# Side-chain recognition between a minibinder and a putative nickel-responsive regulator

The target is a putative nickel-responsive regulator from Paenibacillus.

Target sequence: MNEKETLVRFGISMPQSLIEQFDALIVDQGYDNRSEAVRDLVRRALLAPAHIVSEQLAAGTIVMVYDHHVSDLPIVLTDLQHDYHQEINSTLHIHLNHHQCLEVIVVRGVVRRLRELQQRIQVLKGVAYAELSVTHVDGQDQTASKHTGGHEHAHAGSPHTHDHRHEHDGSGSPKHDHRHDDGASDDSRQ

Starting minibinder sequence: MKTVKEVAREVARELFPGADEFNIDYFADLAKRLAERKGPNVTPQDIAEAVHGIRRIYGKHMGAKNMTLEELRRLAEEKMRRQ

Predicted complex (target, then binder):
């Protein structure tokens, strides 16, 4: 955040136990003060998928927990994942116990489509939890608000246009999804 | 006589050789239910299409072999004919 912006002050009231927990979190996470922590929370909230411009390309995960014994849920989930096959790079399936499965769906695509997928999963009976986490947005720097010069910030370019013809973006479904070593940004194992 | 689920399990084991028995059972049951959506007379093609769809979703992370739909159909046909 640049120092040239005008700062606006406002007051917040909270239940005392909540603010005490927040102050403990501030210390635990190394913030200098409440204002710094609040600004960081607001910035993260503005990156939530619901607040990202719908047509931007983004990458992230949908993490979900569901009871695979509920009715046709596994079939419905399979059909949904096929409907979004262009946005889904891979899905990990783990049995948590006799009744619950965890799936981590690695996604990349237009945010509107990713959000639609998450919403369609979340409303299914038997889904206890489904959350989309966007961890990269093409062309976005630190904040959504910017002036005329902000577009120069993204020198990393455009993952969705790195097509040197060995790309595997799903149009025509080329075979080379060598997503393999894309690096540290996608290995949230453990 | 093998059931649809038993055939699907054998096909899934071949396709996902590193998967544990929980995942194989999950895939077999899912494949059976997907194949049966087309009606009660399940063919090797129905099983192959179901398992191929499962591979499309889970294959990268779950270690699927690179088998074509035709190879899956032939495998399902073989397992259905053997008693």
């Amino acid at each position: 955040m640049n120092e040239k912006e005008t700062l606006v002050r406002f007051g917040i009231s909270m239940p005392q136990s909540l603010i005490e927990q927040f102050d403990a979190l501030i210390v635990d996470q190394g913030y200098d003060n409440r204002s710094e922590a609040v600004r960081d929370l607001v910035r993260r909230a503005l990156l939530a998928p619901a607040h990202i411009v719908s047509e931007q390309l983004a990458a992230g995960t949908i993490v979900m927990v569901y009871d695979h014994h509920v009715s046709d849920l596994p079939i419905v989930l399979t059909d949904l994942q096929h409907d979004y096959h262009q946005e889904i790079n891979s899905t990990l399936h783990i049995h948590l116990n006799h009744h619950q499965c965890l799936e981590v769906i690695v996604v990349r695509g237009v945010v509107r489509r990713l959000r639609e997928l998450q919403q369609r999963i979340q409303v299914l009976k038997g889904v206890a939890y489904a959350e989309l986490s966007v961890t990269h947005v093409d062309g976005q720097d630190q904040t959504a608000s910017k002036h005329t010069g902000g577009h120069e910030h993204a020198h990393a370019g455009s993952p969705h246009t790195h097509d040197h013809r060995h790309e595997h973006d799903g149009s025509g479904s080329p075979k080379h999804d060598h997503r393999h070593d894309d690096g540290a940004s996608d290995d949230s194992r453990q | 006589m093998k059931t649809v689920k038993e055939v699907a399990r054998e096909v899934a084991r071949e396709l996902f050789p590193g998967a544990d028995e929980f995942n194989i059972d999950y895939f077999a049951d899912l494949a059976k239910r997907l194949a049966e959506r087309k009606g009660p007379n399940v063919t090797p093609q129905d099983i192959a299409e179901a398992v191929h769809g499962i591979r499309r979703i889970y294959g990268k992370h779950m270690g699927a072999k690179n088998m074509t739909l035709e190879e899956l159909r032939r495998l399902a046909e073989e397992k259905m004919r053997r008693q």

Every structure and effect described here is computed by a predictive model, not measured.

## 1. F22→P and L30→S

In helix 2 of the starting binder, our first reference, F22 rests against target H95, and L30 against target P74 and I75. The model suggests that F22→P with L30→S leaves affinity far lower. No reliable binding geometry emerges. Proline may distort the helix and serine gives up nonpolar surface, but their effects cannot be separated.

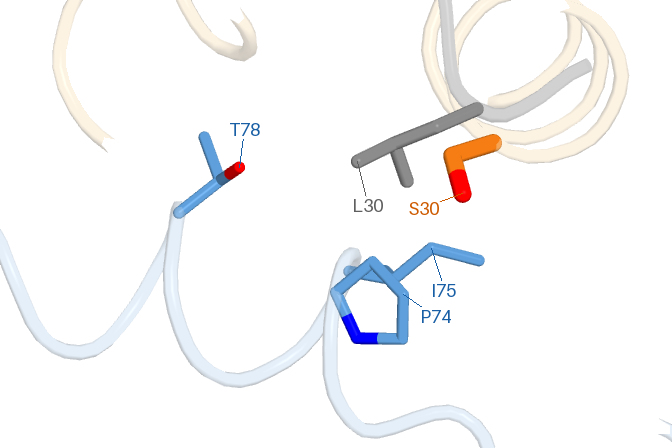
L30→S beside target P74, I75 and T78, with the old side chain gray, the new one orange and target residues blue. Throughout, dashed lines are the polar contacts of just the one model drawn; the text goes by what most predictions agree on, which may be fewer bonds.

## 2. F22→S

This mutant replaces only the ring that meets target H95. With F22→S, the binder is predicted to hold the target much less firmly. Its placement is uncertain, but a small polar side chain probably cannot replace an aromatic surface against histidine.

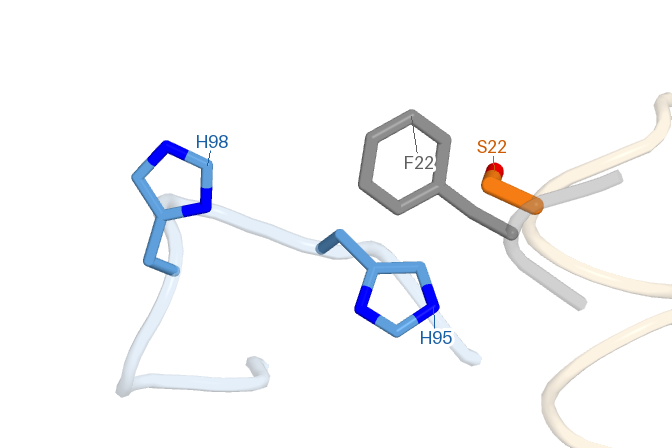
F22→S near target H95 and H98.

## 3. R56→Y

Binder R56, in helix 3, lies against target H85. R56→Y is instructive because it leaves predicted binding about the same. Tyrosine also meets H85, suggesting that this contact does not require a positive charge. The reference keeps R56.

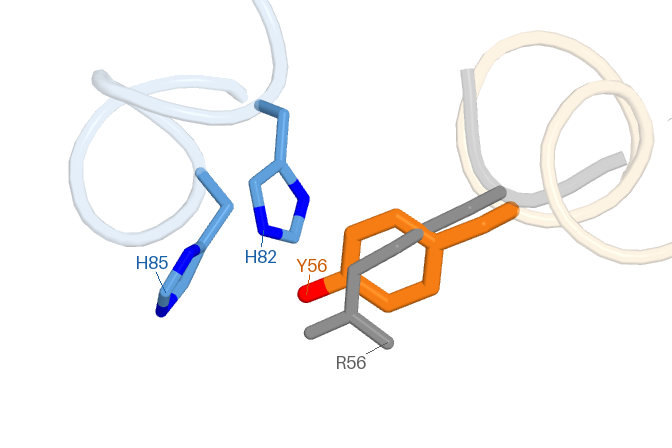
R56→Y with target H82 and H85.

## 4. L30→W, Y58→R and K60→W

Binder L30 covers target P74 and I75. In helix 3, Y58 contacts target T91, H93 and E103, hydrogen bonding to the last, while K60 touches target S90. The computed affinity conferred by L30→W, Y58→R and K60→W falls far below that of the reference. No dependable complex is found, so crowding by tryptophan and loss of the tyrosine ring remain only possible causes.

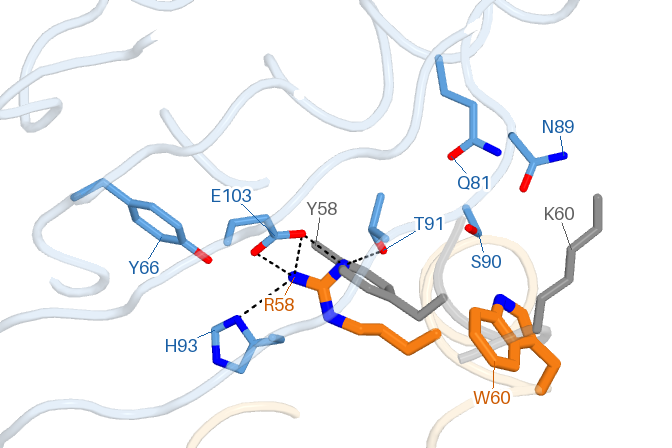
Y58→R and K60→W among target residues including S90, T91, H93 and E103.

## 5. L34→Y

L34→Y replaces a helix 2 leucine that sits against target I75 and T78. The predicted outcome is a large loss of affinity. The model cannot place this mutant with confidence; the longer, rigid ring may not fit where leucine does.

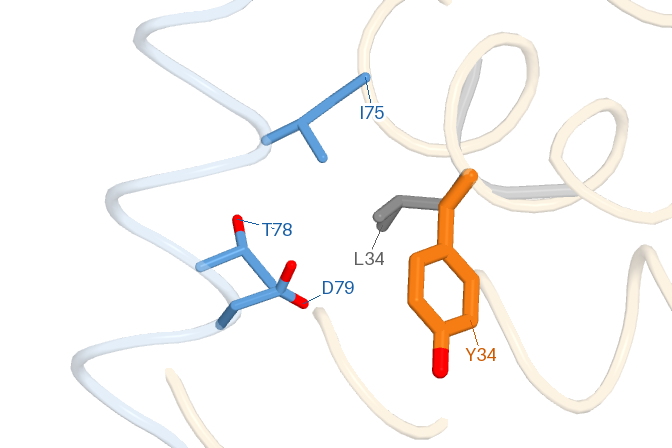
L34→Y near target I75, T78 and D79, with the mutant superimposed on the earlier pose.

## 6. G53→I

Binder G53, in helix 3, hydrogen bonds through its backbone to target H82. With G53→I applied, binding is expected to be enhanced, and this mutant becomes the reference. Isoleucine only grazes target T78, and the hydrogen bond disappears. Binder I57 also loses target H82, while binder M62 gains target H93. These contacts do not clearly explain the gain; replacing flexible glycine may steady the helix.

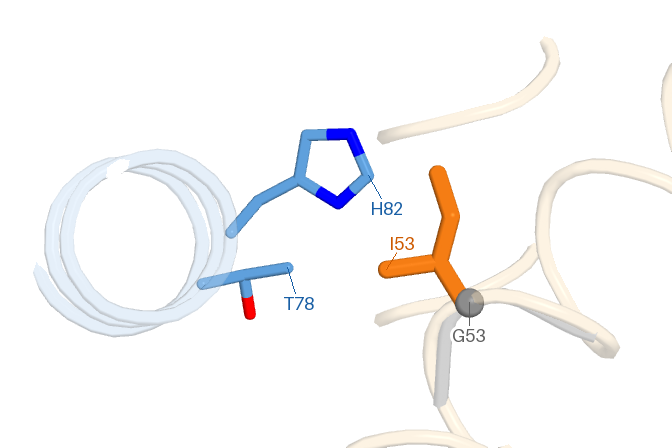
G53→I beside target T78 and H82, with the old binder superimposed on the new pose.

## 7. N23→D, V51→L and H61→A

Binder N23 in helix 2 brushes target H93 and H95, and V51 in helix 3 has no lasting target contact. Loop residue H61 touches target S90, T91 and L92, hydrogen bonding to S90. The model suggests that N23→D, V51→L and H61→A together raise affinity, and all three are carried forward.

D23 and L51 engage the target no more than their predecessors, and A61 retains only L92. The contacts leave the improvement unexplained, though the histidine's hydrogen bond appears dispensable in this combination.

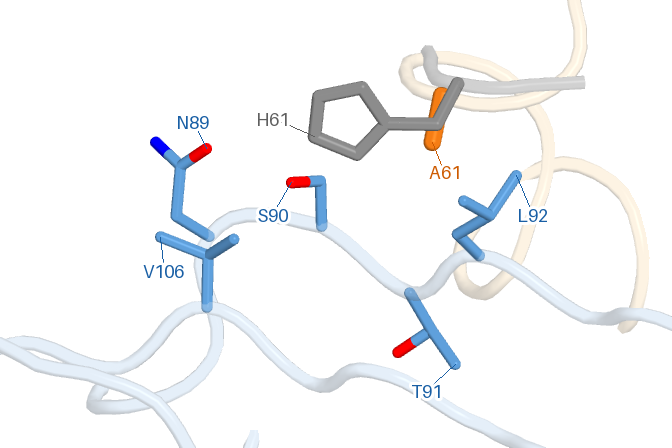
H61→A with target N89, S90, T91, L92 and V106.

## 8. Y26→T

Binder Y26, in helix 2, hydrogen bonds to target Y66 and nestles among H68, P74 and H93. With Y26→T, the modelled binder holds the target far less firmly. Threonine trades those contacts for a hydrogen bond to target H95, and binder I57 loses both its packing and its backbone bond with target T91. The large ring plausibly helps seat the whole binder, so that its removal is felt in the other helix too.

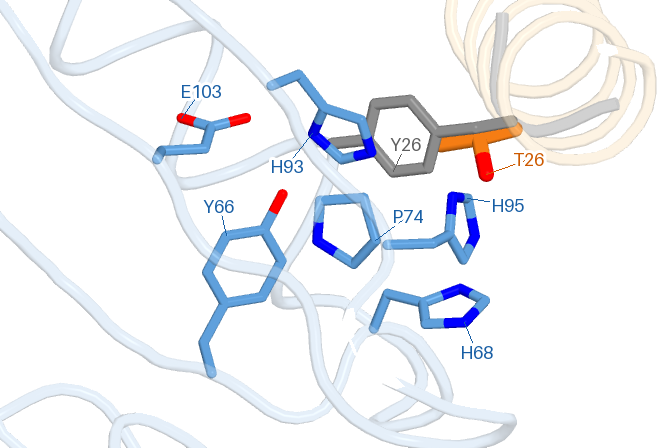
Y26→T among target Y66, H68, P74, H93, H95 and E103.

## 9. D23→Q, L34→T and I57→Q

Binder D23 skims target H93 and H95, and L34 meets target I75 and T78. In helix 3, I57 contacts target T78, Q81 and T91, with a hydrogen bond between its backbone and that of T91. The combination of D23→Q, L34→T and I57→Q merits a look because it impairs predicted binding.

Q23 gains a hydrogen bond to the target H93 backbone, and Q57 bonds to target Q81 while keeping the backbone link. However, T34 scarcely reaches I75, and neither T34 nor Q57 covers T78. The added polar bonds seem not to repay the lost nonpolar packing.

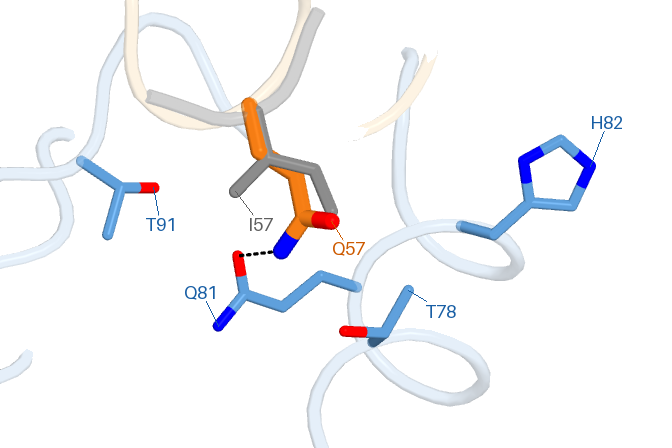
I57→Q with target T78, Q81, H82 and T91.

## 10. I53→N, I57→L and K60→L

Along binder helix 3, I53 lightly touches target T78 and H82, I57 engages T78, Q81 and T91, and K60 meets S90. The affinity predicted for I53→N, I57→L and K60→L trails that of the reference.

N53 grazes target Q81, L57 keeps its partners and adds target L77, and L60 still meets S90. Binder R56 gains a backbone hydrogen bond to Q81, while binder R33 loses its bond to the target S71 backbone. That loss, or asparagine's weak preference for helices, may outweigh the additions.

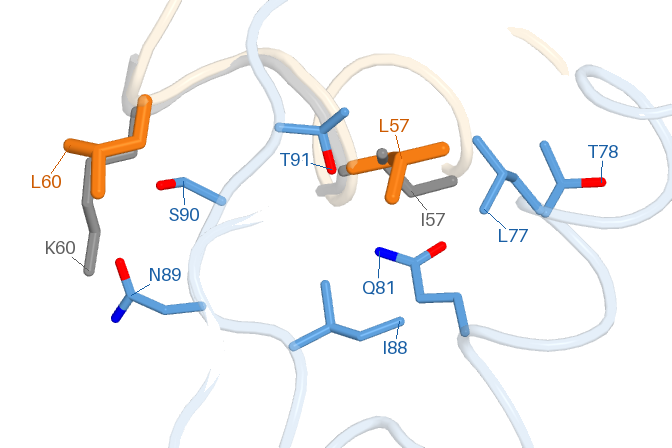
I57→L and K60→L among target residues including L77, T78, Q81, S90 and T91.

## 11. R37→H, I53→Q and M62→L

Binder R37, in helix 2, touches target I75 and forms a salt bridge with D79. I53 brushes target T78 and H82, and loop residue M62 lies on target L92 and H93. For R37→H, I53→Q and M62→L, the prediction is a large loss of affinity. No trustworthy pose results. Histidine, shorter and mostly neutral, is unlikely to preserve the salt bridge, although the other substitutions may contribute.

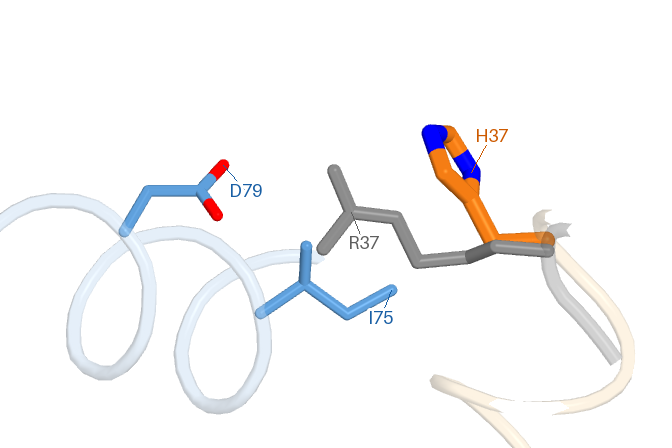
R37→H beside target I75 and D79.

## 12. F22→V, D23→A and M62→R

Binder F22 leans on target H95, D23 lies at the fringe of H93 and H95, and M62 covers L92 and H93. With F22→V, D23→A and M62→R applied, binding is expected to be greatly reduced. The geometry is unresolved. Losing the ring at position 22 could suffice, as in mutant 2, and a charge beside target L92 may add to the cost.

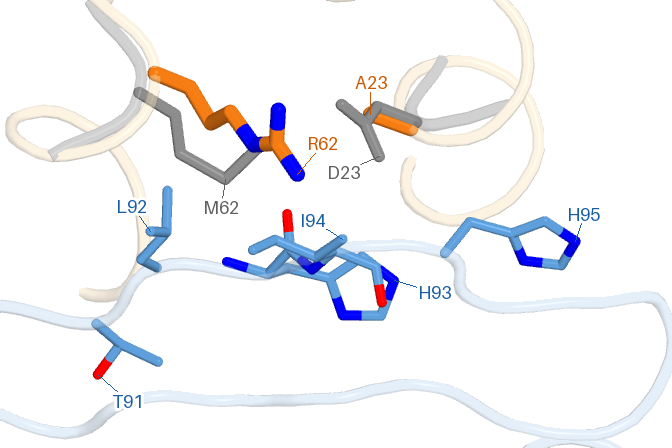
M62→R and D23→A along target T91 through H95, with the mutant superimposed on the earlier pose.

## 13. A12→L and D25→E

Neither binder A12 in helix 1 nor D25 in helix 2 touches the target consistently. The model suggests that A12→L with D25→E leaves affinity higher than before, and both join the reference.

The new side chains also lack steady target contacts. Elsewhere, binder I57, K60 and A61 gain backbone hydrogen bonds to target S90, while R37 loses packing with target I75, and I57 with target T91. The benefit is presumably indirect: leucine may improve internal packing, and glutamate suits helices better than aspartate.

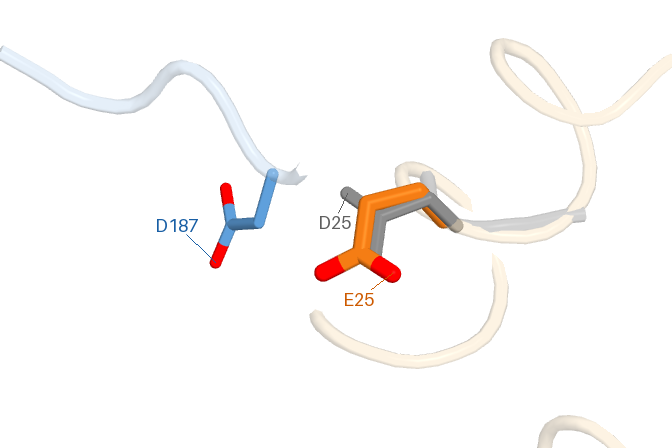
D25→E with target D187, the old binder superimposed on the new pose.

## 14. F22→Y

This substitution adds a hydroxyl to the binder ring that contacts target H95. With F22→Y, the binder is predicted to hold the target about as firmly. Tyrosine preserves the contact, consistent with the ring being what matters. The reference keeps F22.

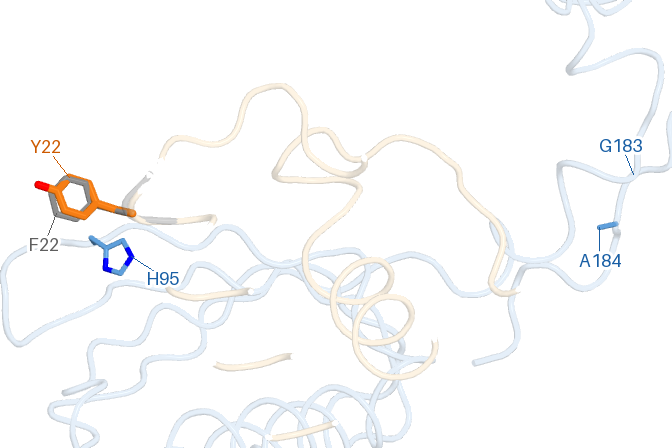
F22→Y with target H95, G183 and A184.

## 15. Y26→R and L34→A

Binder Y26 bonds to target Y66 and contacts H68, P74 and H93, while L34 covers target I75 and T78. The pair Y26→R and L34→A is of interest because it severely impairs predicted binding. No convincing arrangement is found. Arginine probably mimics the ring poorly and alanine offers little packing surface, but their shares are unknown.

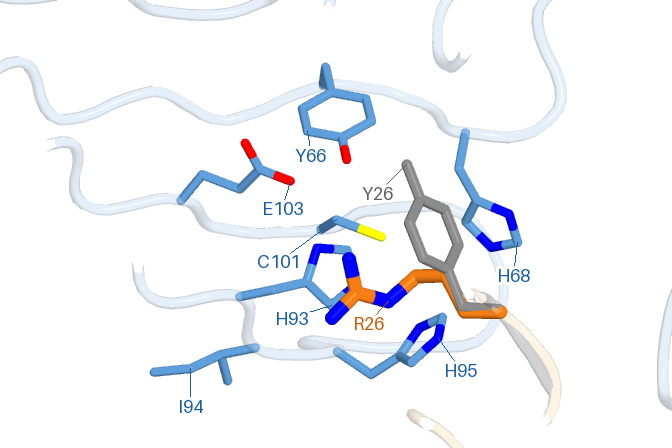
Y26→R among target residues including Y66, H68, H93 and E103, with the mutant superimposed on the earlier pose.

## The final design

Mutant 13 is the best overall, with predicted binding far better than at the start. It carries A12→L, N23→D, D25→E, V51→L, G53→I and H61→A.

Final sequence: MKTVKEVAREVLRELFPGADEFDIEYFADLAKRLAERKGPNVTPQDIAEALHIIRRIYGKAMGAKNMTLEELRRLAEEKMRRQ

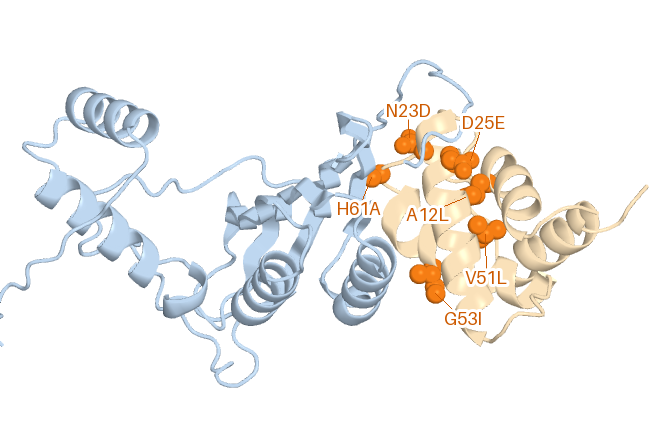
The final complex, with the target pale blue, the binder pale orange and side chains that differ from the start as orange spheres.

## What the target wants from a binder

On binder helix 2, the predictions favor an aromatic ring at position 22 against target H95, tyrosine at 26 reaching target Y66, and leucine at 34 against target I75 and T78. Single substitutions support these choices. Binder F27 and L30 add nonpolar packing, and R33 and R37 pair with target D72 and D79, though none is tested alone.

On helix 3 and the following loop, the favored design keeps I57 against target T78 and Q81, Y58 bonded to target E103, and M62 over target L92 and H93, with backbone hydrogen bonds to target S90 and T91. These preferences rest on modelled contacts and combined substitutions. Position 56 accepts arginine or tyrosine.

The predictions disfavor removing the rings at 22 and 26, putting a bulky ring at 34, and trading nonpolar packing for extra polar bonds. They favor preserving the central contacts while adjusting residues at or beyond the edge of the interface, as with isoleucine for glycine at 53, perhaps because these help hold the binding helices in place.